Fitting an antibody to urease subunit gamma

A helical surface crowded with charges is an awkward thing to bind. Its lysines, arginines and carboxylates are comfortable in water, and a binder that covers them must make up for the water it displaces. The site considered here, on urease subunit gamma from Yersinia frederiksenii, mixes such groups with aromatic and aliphatic side chains and a short loop.

The target sequence: MQLTPREVEKLMIYTLSDVAFKRKARGLKLNYPEAVSIITVTAMEGARDGKSVEDVMKEASKVLTKDDVMDGVADLIPNVQVEAIFTDGSRLVTVHDPIK

The starting antibody Fv: VH: QVQLVESGGGVVRPGRSLRLSCAASGFTVSSYFMNWVRQAPGKGLEWVAYIASDGDNKYYRDSVKGRFTISRDDSKNTLYLQMNSLRTEDTAVYYCARLGGDPDTELSPHRGMDVWGLGTTVTVSS VL: DIVMTQSPLSLSVTPGEPASISCRSSQSLLHLSGDMYLDWYLQKPGHSPQLLIYLGSNRASGVPDRFSGSGSGTEYTLKISRVEAEDVGVYYCMQILHKPRTFGQGTKLEIK

Predicted complex (target, then binder):
């Protein structure tokens, strides 16, 4: 059984997010791809849970602080764009300035 | 058997300094995140600081930032807490604690603070 | 800082009866994988704290199976199926997902 490229990309993002959460819980600082993966998965899962676009954007912008990431990583992420599946369809969510 | 033993507590006046030591046996401190947790008389537990296994990634609670420094000496297998500009609210029993987990893999989740010392008492009073 | 609120703050239990302690966090501690980033500790009178439960539901080495943890999102529970005299002490929950790490205020368990 072959996965489509989109399915492979989602699997990699979810896997990386799981690793990144374990690192965050230990107190390690996250690199750029780890930070992006957590923000992305938080938004994708919020939408699947039936939350509004507004709530998803709020939650995804609160999941990480500057203390959670390596120096300079927050500046490398002015926004994160996520295609998320909501109860009424698929939407592109932009999380602005997600690491404060 | 694994063990942590704190020392260096005492009675000091406000504004003075103390250095706490935490000697480890049965494991290598540089393989684990190490923590300081304190407990004021009659109060609950309060997390103070940790130092990561790499020795460089450190984090402090806000009330002690700039005054306390966590460090370790790997050749002595010992964790330290340098406490400067002490205040009466720093009066507590100070525990060192190891964060459990497999130190060899990024994929291993933590297993809580699985080893605690007996504590050392710091009293800051006039 | 993440506030951890324990209830009750004190309880008295007849030996052999169950006990339940709850802990509420001001933000979610649940990871999508099902991991719960909350630990439970017991401090017996005159002793250092000891780990009981890590990651919401995993018993630490040597902890009897009458201790169990569960929860979801912002609400977590420690249960003792049959309280024994040796269970006396103060129970603390601690969140380990957000910085700084924070404890609940503690729940004192006593024997009637």
């Amino acid at each position: 059984m072959q996965l489509t490229p989109r399915e492979v990309e989602k699997l990699m993002i979810y896997t990386l997010s799981d690793v990144a959460f374990k690192r965050k819980a230990r107190g390690l600082k996250l690199n750029y791809p780890e930070a992006v993966s957590i923000i992305t998965v938080t938004a994708m899962e919020g939408a699947r849970d039936g939350k509004s676009v507004e709530d998803v954007m709020k939650e995804a912008s609160k999941v990480l602080t500057k203390d959670d990431v390596m120096d300079g990583v927050a500046d490398l992420i002015p926004n994160v764009q996520v295609e998320a599946i909501f109860t009424d369809g698929s939407r592109l969510v932009t999380v602005h300035d997600p690491i404060k | 058997q694994v063990q942590l033993v704190e020392s260096g507590g005492g009675v000091v006046r406000p504004g003075r300094s103390l250095r706490l030591s935490c000697a480890a046996s049965g494991f290598t401190v540089s393989s684990y995140f190490m923590n300081w947790v304190r407990q004021a008389p009659g109060k609950g537990l309060e997390w103070v600081a940790y130092i990561a296994s790499d020795g460089d990634n450190k984090y402090y609670r806000d009330s002690v930032k700039g005054r306390f420094t966590i460090s370790r000496d790997d050749s002595k297998n010992t964790l330290y807490l340098q406490m400067n500009s002490l205040r009466t609210e720093d009066t507590a029993v100070y525990y060192c604690a190891r964060l459990g987990g497999d130190p060899d893999t990024e994929l291993s989740p933590h297993r809580g603070m699985d080893v605690w010392g007996l504590g050392t008492t710091v009293t800051v009073s006039s | 800082d993440i506030v951890m609120t324990q209830s009750p703050l004190s309880l008295s239990v007849t030996p052999g009866e169950p006990a339940s302690i709850s802990c509420r966090s001001s933000q979610s501690l649940l990871h999508l994988s099902g991991d719960m980033y909350l630990d439970w500790y017991l401090q017996k009178p005159g002793h250092s704290p000891q780990l009981l439960i890590y990651l919401g539901s995993n018993r630490a080495s040597g902890v009897p199976d009458r201790f169990s943890g569960s929860g979801s999102g912002t609400e977590y529970t420690l249960k003792i199926s049959r309280v024994e005299a040796e269970d006396v002490g103060v129970y603390y929950c601690m969140q380990i997902l957000h910085k700084p790490r924070t404890f609940g205020q503690g729940t004192k368990l006593e024997i009637k």

HC and LC mark the antibody's heavy and light chains, and numbering is sequential along each chain, with no antibody scheme applied. All structures and outcomes here come from computation, and none from experiment. Each mutant is built on the best design so far, called the template. The first template is the starting Fv, which has no reliable predicted placement on the target.

Mutant 1. HC Asn57Asp in CDR-H2 and LC His98Glu in CDR-L3 replace residues with no assignable contacts. The mutant fares as poorly in silico as the template, which stays. With two added acids the antibody still has no settled position, so there is no interface to interpret.

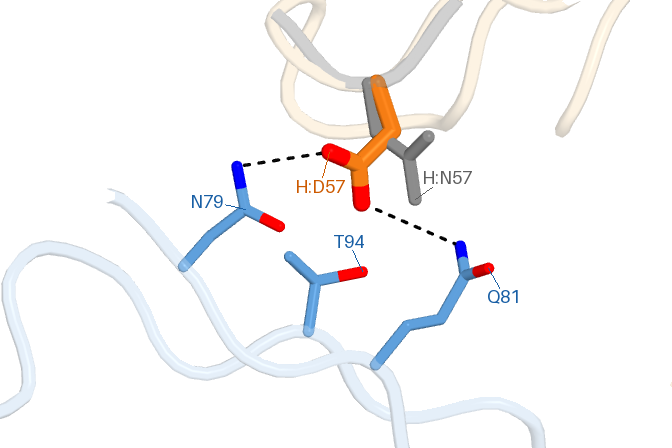
HC Asn57Asp, with the template laid onto the mutant's pose, shows the old side chain in gray, the new in orange, and target Asn79, Gln81 and Thr94 in blue. Here and below, any dashes link polar atoms that lie close in one sampled model; the text follows the consensus of the predictions, so the two can differ.

Mutant 2. HC Phe33Leu removes a ring from CDR-H1, and LC Leu32Phe adds one to CDR-L1. Neither old residue has a defined partner. This mutant far outperforms the template in silico and replaces it. HC Leu33 rests against target Arg26, while LC Phe32 meets target Tyr14, Val41 and Glu45. A broad ring plausibly suits that partly nonpolar patch, and leucine may fit better beside the arginine, but either mutation could drive the gain.

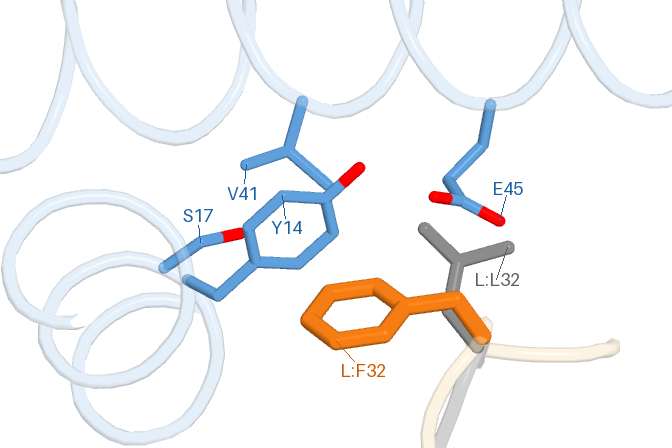
LC Leu32Phe beside target Tyr14, Ser17, Val41 and Glu45.

Mutant 3. HC Leu107Glu changes a CDR-H3 residue whose backbone hydrogen-bonds to target Lys22, and LC Phe32Tyr adds a hydroxyl to the ring on the Tyr14 patch. The pair underperforms the template. HC Glu107 touches target Val19 and forms a salt bridge with Arg23, but LC Tyr32 loses target Tyr14 and HC Leu33 loses target Arg26. The new ion pair apparently does not repay the lost packing.

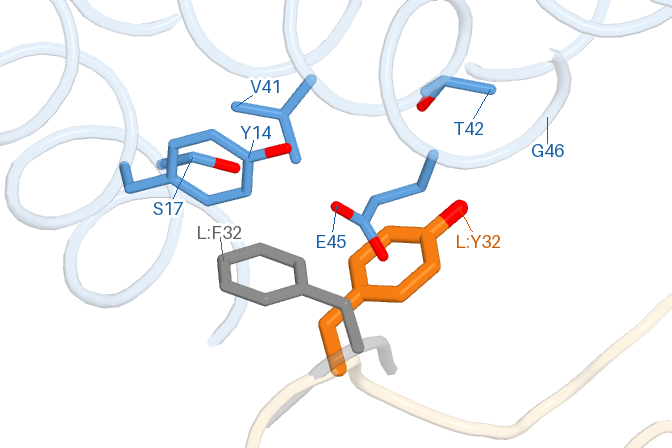
LC Phe32Tyr with target Tyr14, Val41, Thr42 and Glu45.

Mutant 4. HC Ala52Asn enlarges a CDR-H2 residue lying against target Gly27, and HC Leu99Phe enlarges a CDR-H3 residue that grazes target Ala25 and Arg26. The mutant underperforms by a wide margin and can no longer be placed with confidence. Crowding around the target's loop is a possible cause.

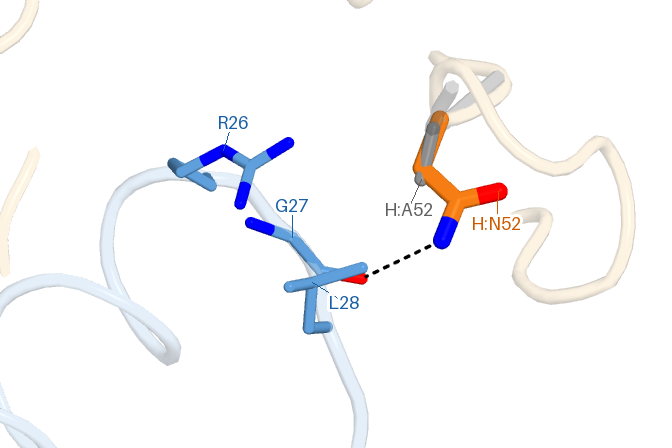
HC Ala52Asn near target Arg26, Gly27 and Leu28.

Mutant 5. LC Ile96Met and LC Lys99Arg both fall in CDR-L3. The isoleucine brushes target Ala25, while the lysine pairs with target Asp68 and hydrogen-bonds to the backbone of Asp67. In silico the mutant underperforms, and its position on the target becomes uncertain. Arginine keeps the charge, so its different shape, or methionine's flexibility, may be responsible.

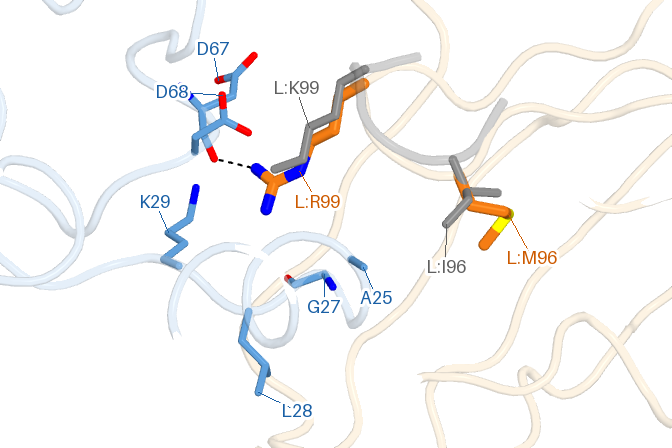
LC Lys99Arg and LC Ile96Met with target Ala25, Lys29, Asp67 and Asp68.

Mutant 6. LC His31Thr shrinks a CDR-L1 residue touching target Asp18 and Phe21. LC Arg101Pro replaces a CDR-L3 residue that hydrogen-bonds to the backbone of target Ala25. The result strongly outperforms the template, and both mutations carry forward. LC Thr31 keeps target Phe21, and LC Pro101 makes no lasting contact. Elsewhere, HC Asp54, Glu106 and Pro109 gain packing against target Leu28, Val19 and Lys22, respectively. The benefit may therefore be indirect, through a change in how the loops sit.

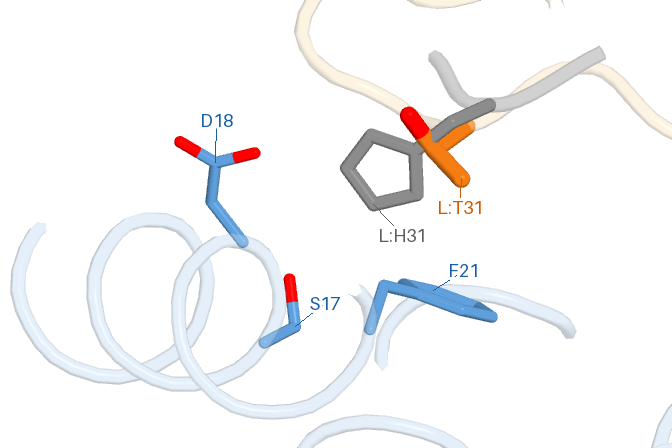
LC His31Thr beside target Ser17, Asp18 and Phe21.

Mutant 7. HC Thr105Asp alters a CDR-H3 residue that skims target Arg26, and LC Thr31His restores histidine where threonine meets target Phe21. Performance is about level, so the template stays. HC Asp105 remains peripheral, while LC His31 keeps target Phe21 and hydrogen-bonds to Ser17 and the Asp18 backbone. These extra bonds bring no net gain. Since histidine returns without evident cost, LC Pro101 looks the likelier source of the previous improvement.

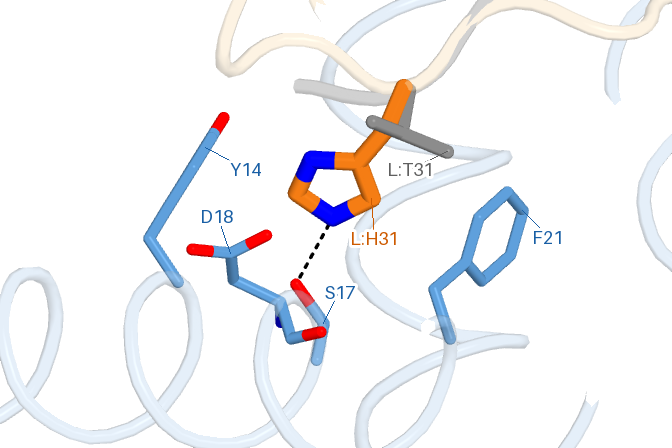
LC Thr31His with target Tyr14, Ser17, Asp18 and Phe21.

Mutant 8. HC Asn57Thr changes a residue lying against target Lys29, and LC Thr31Gly removes the side chain on target Phe21. This combination underperforms in silico. HC Thr57 keeps its partner, but LC Gly31 hardly reaches the ring, and neighbouring LC Phe32 trades target Tyr14 and Glu45 for Ser17 and Phe21. Glycine may leave CDR-L1 too loose.

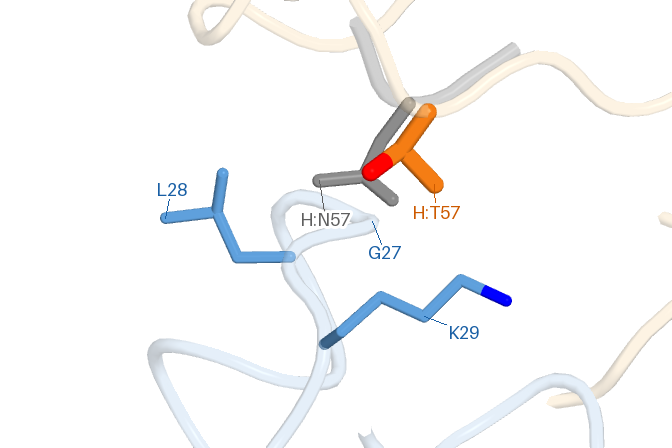
HC Asn57Thr next to target Gly27, Leu28 and Lys29.

Mutant 9. HC Lys58Ile replaces a CDR-H2 residue with no persistent partner, and HC Thr105Asn revisits the fringe of target Arg26. The mutant roughly matches the template and is not kept. HC Ile58 stays out of contact and HC Asn105 remains marginal. Both probably lie too far out to matter much, although some contacts shift elsewhere.

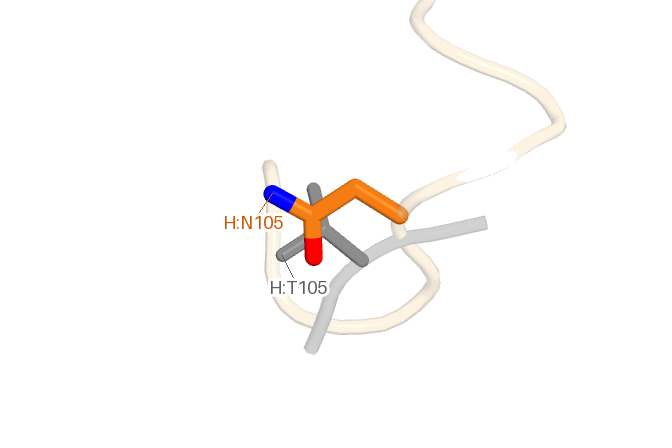
HC Thr105Asn, with no target residue close enough to draw.

Mutant 10. HC Leu107Asp puts an acid where the backbone bonds to target Lys22, and LC Phe32Arg replaces the ring touching target Tyr14 and Glu45. Together they underperform the template. HC Asp107 only grazes target Val19 and Lys22. LC Arg32 retains target Tyr14 but forms no salt bridge with Glu45. These positions seem to prefer nonpolar residues, though here, as in mutant 3, their effects cannot be separated.

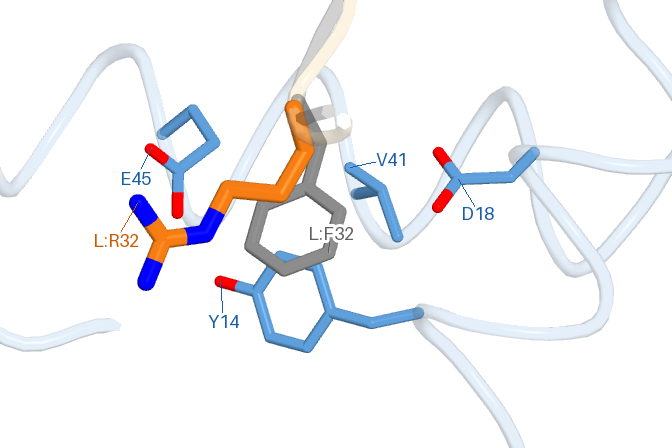
LC Phe32Arg among target Tyr14, Asp18, Val41 and Glu45.

Mutant 11. HC His110Pro changes a CDR-H3 residue resting on target Ala25, and LC His98Phe changes one that hydrogen-bonds to target Lys24. The mutant outperforms the template in silico and takes its place. HC Pro110 covers target Ala25 and Arg26, and LC Phe98 lies against target Val63. Proline may stiffen the loop while phenylalanine exchanges a polar bond for hydrophobic contact, but their shares are unknown.

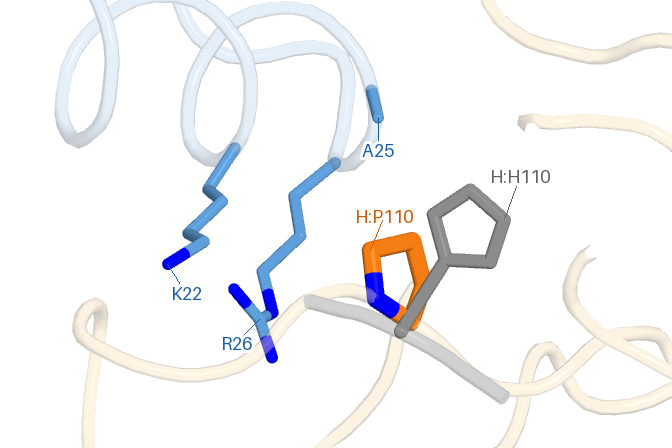
HC His110Pro beside target Lys22, Ala25 and Arg26.

Mutant 12. HC Glu106Leu replaces the salt-bridge partner of target Arg23, and LC Thr31Gly removes the threonine against target Phe21. The pair underperforms. HC Leu106 touches target Val19 and Arg23 but offers no countercharge. LC Gly31 again makes scant contact, and LC Phe32 again leaves target Tyr14. That repetition suggests residue 31 helps position its neighbour, and the missing salt bridge may add to the cost.

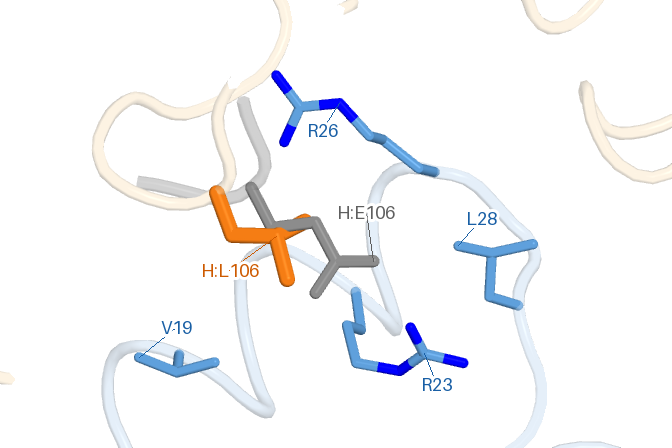
HC Glu106Leu with target Val19, Arg23, Arg26 and Leu28.

Mutant 13. HC Thr105Gln lengthens the residue skimming target Arg26, and LC Thr31Leu enlarges the one on target Phe21. In silico, this mutant underperforms severely. HC Gln105 bonds through its backbone to target Arg26, and LC Leu31 touches target Asp18 and Phe21. Across the interface, HC Tyr50, Asp54 and Asn57 lose their respective packing on target Gly27, Leu28 and Lys29, although HC Asp54 gains a salt bridge to that lysine. A greasy leucine against an aspartate may push the antibody into a poorer fit.

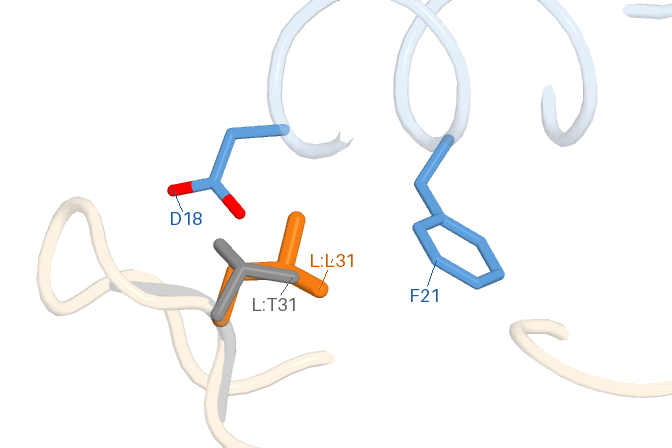
LC Thr31Leu near target Asp18 and Phe21, with the template laid onto the mutant's pose.

Mutant 14. HC Ser108Tyr changes a CDR-H3 residue whose backbone bonds to target Arg26, and LC Phe98Tyr modifies the ring on target Val63. The two designs perform about equally, and the template remains. HC Tyr108 keeps the bond, as might be expected of a main-chain contact. LC Tyr98 keeps target Val63 and adds Lys24. HC Glu106 loses its salt bridge, perhaps offset by new CDR-H3 backbone bonds.

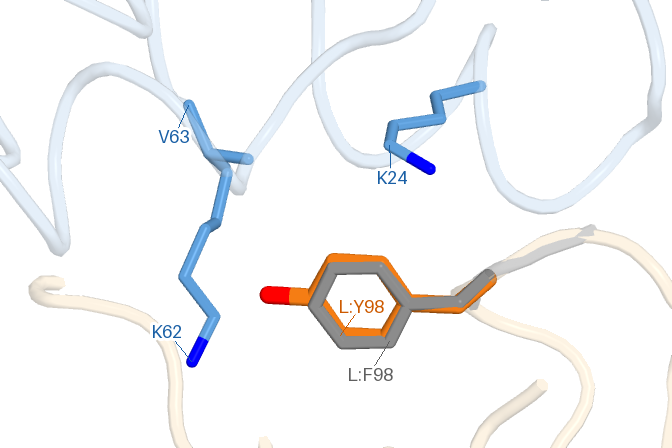
LC Phe98Tyr beside target Lys24, Lys62 and Val63.

Mutant 15. HC Ala52Gln extends a residue lightly touching target Arg26, Gly27 and Leu28, while HC Asp102Tyr alters a CDR-H3 residue just within reach of target Arg26. The mutant underperforms the template. HC Gln52 hydrogen-bonds to the target backbone at Arg26 and Gly27 and contacts Leu28, whereas HC Tyr102 finds no stable partner. HC Leu33, Tyr50 and Asp54 lose their packing on that same stretch, suggesting that glutamine displaces its neighbours.

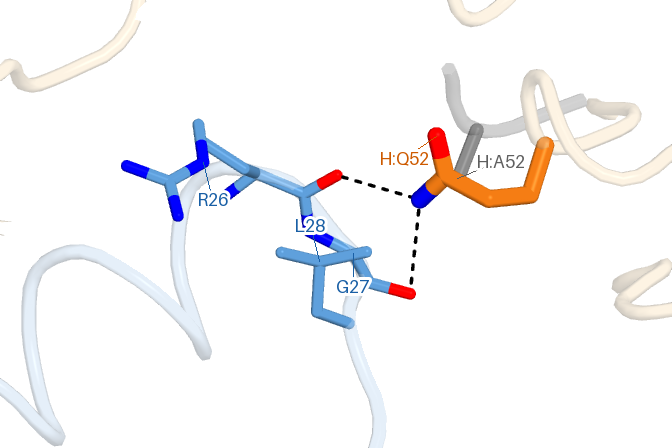
HC Ala52Gln near target Arg26, Gly27 and Leu28.

Mutant 16. LC Phe98Leu replaces the ring on target Val63, and LC Pro101Arg restores arginine where proline has no regular partner. The mutant greatly underperforms in silico. LC Leu98 still touches the valine and LC Arg101 regains the backbone of target Ala25, but HC Tyr50, Asp54 and Asn57 lose their packing along the target's loop. Taken with mutants 6 and 7, this points to a structural role for the proline, though it is never changed alone.

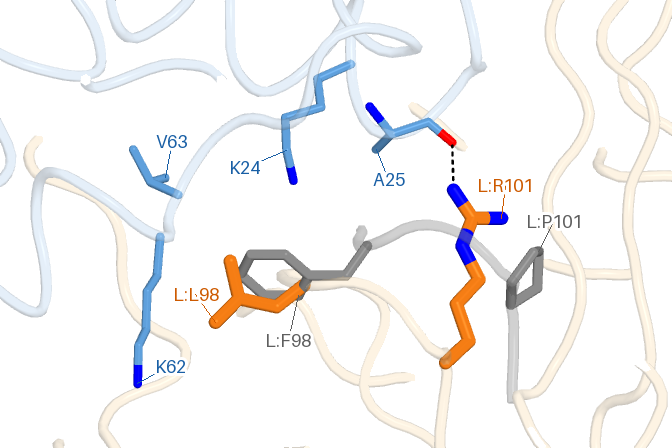
LC Phe98Leu and LC Pro101Arg with target Lys24, Ala25, Lys62 and Val63.

The best design overall is mutant 11, which far outperforms the starting Fv in silico and has a confidently predicted interface. It carries HC Phe33Leu and His110Pro, along with LC His31Thr, Leu32Phe, His98Phe and Arg101Pro.

Its sequence: VH: QVQLVESGGGVVRPGRSLRLSCAASGFTVSSYLMNWVRQAPGKGLEWVAYIASDGDNKYYRDSVKGRFTISRDDSKNTLYLQMNSLRTEDTAVYYCARLGGDPDTELSPPRGMDVWGLGTTVTVSS VL: DIVMTQSPLSLSVTPGEPASISCRSSQSLLTFSGDMYLDWYLQKPGHSPQLLIYLGSNRASGVPDRFSGSGSGTEYTLKISRVEAEDVGVYYCMQILFKPPTFGQGTKLEIK

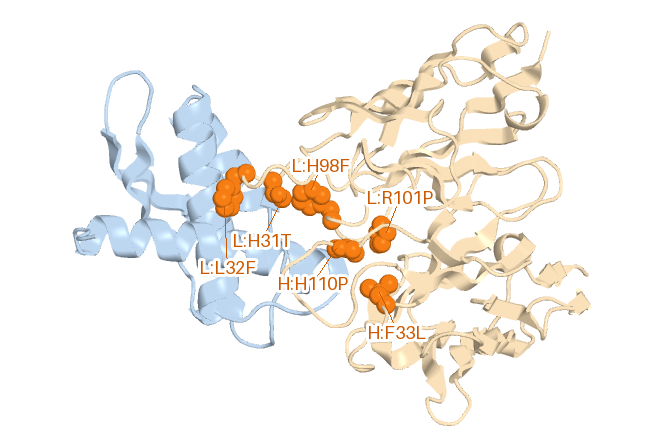
The final complex, with the target pale blue, the antibody pale orange and side chains that differ from the start as orange spheres.

What does this target want from a binder? The mutations come in pairs, so preferences at single positions are inferences. On the light chain, the predictions favor phenylalanine at LC 32, against target Tyr14, Val41 and Glu45, and an aromatic ring at LC 98, against target Val63. They favor threonine or histidine at LC 31, on target Phe21, and lysine at LC 99, facing target Asp67 and Asp68. Proline is preferred at LC 101 despite making no lasting contact.

On the heavy chain, the predictions favor leucine at HC 33 and proline at HC 110 around target Arg26. A small residue at HC 52 seems to leave room for HC Tyr50, Asp54 and Asn57 to line the target's loop. CDR-H3 holds target Lys22 and Arg26 through the backbone of HC 107 and 108, while HC Glu106 pairs with target Arg23.

The changes to avoid, by these predictions, are bulk at HC 52, acids at HC 107, glycine or leucine at LC 31, tyrosine or arginine at LC 32, and arginine at LC 101. On this surface, an extra hydrogen bond or salt bridge seldom appears worth the loss of existing packing.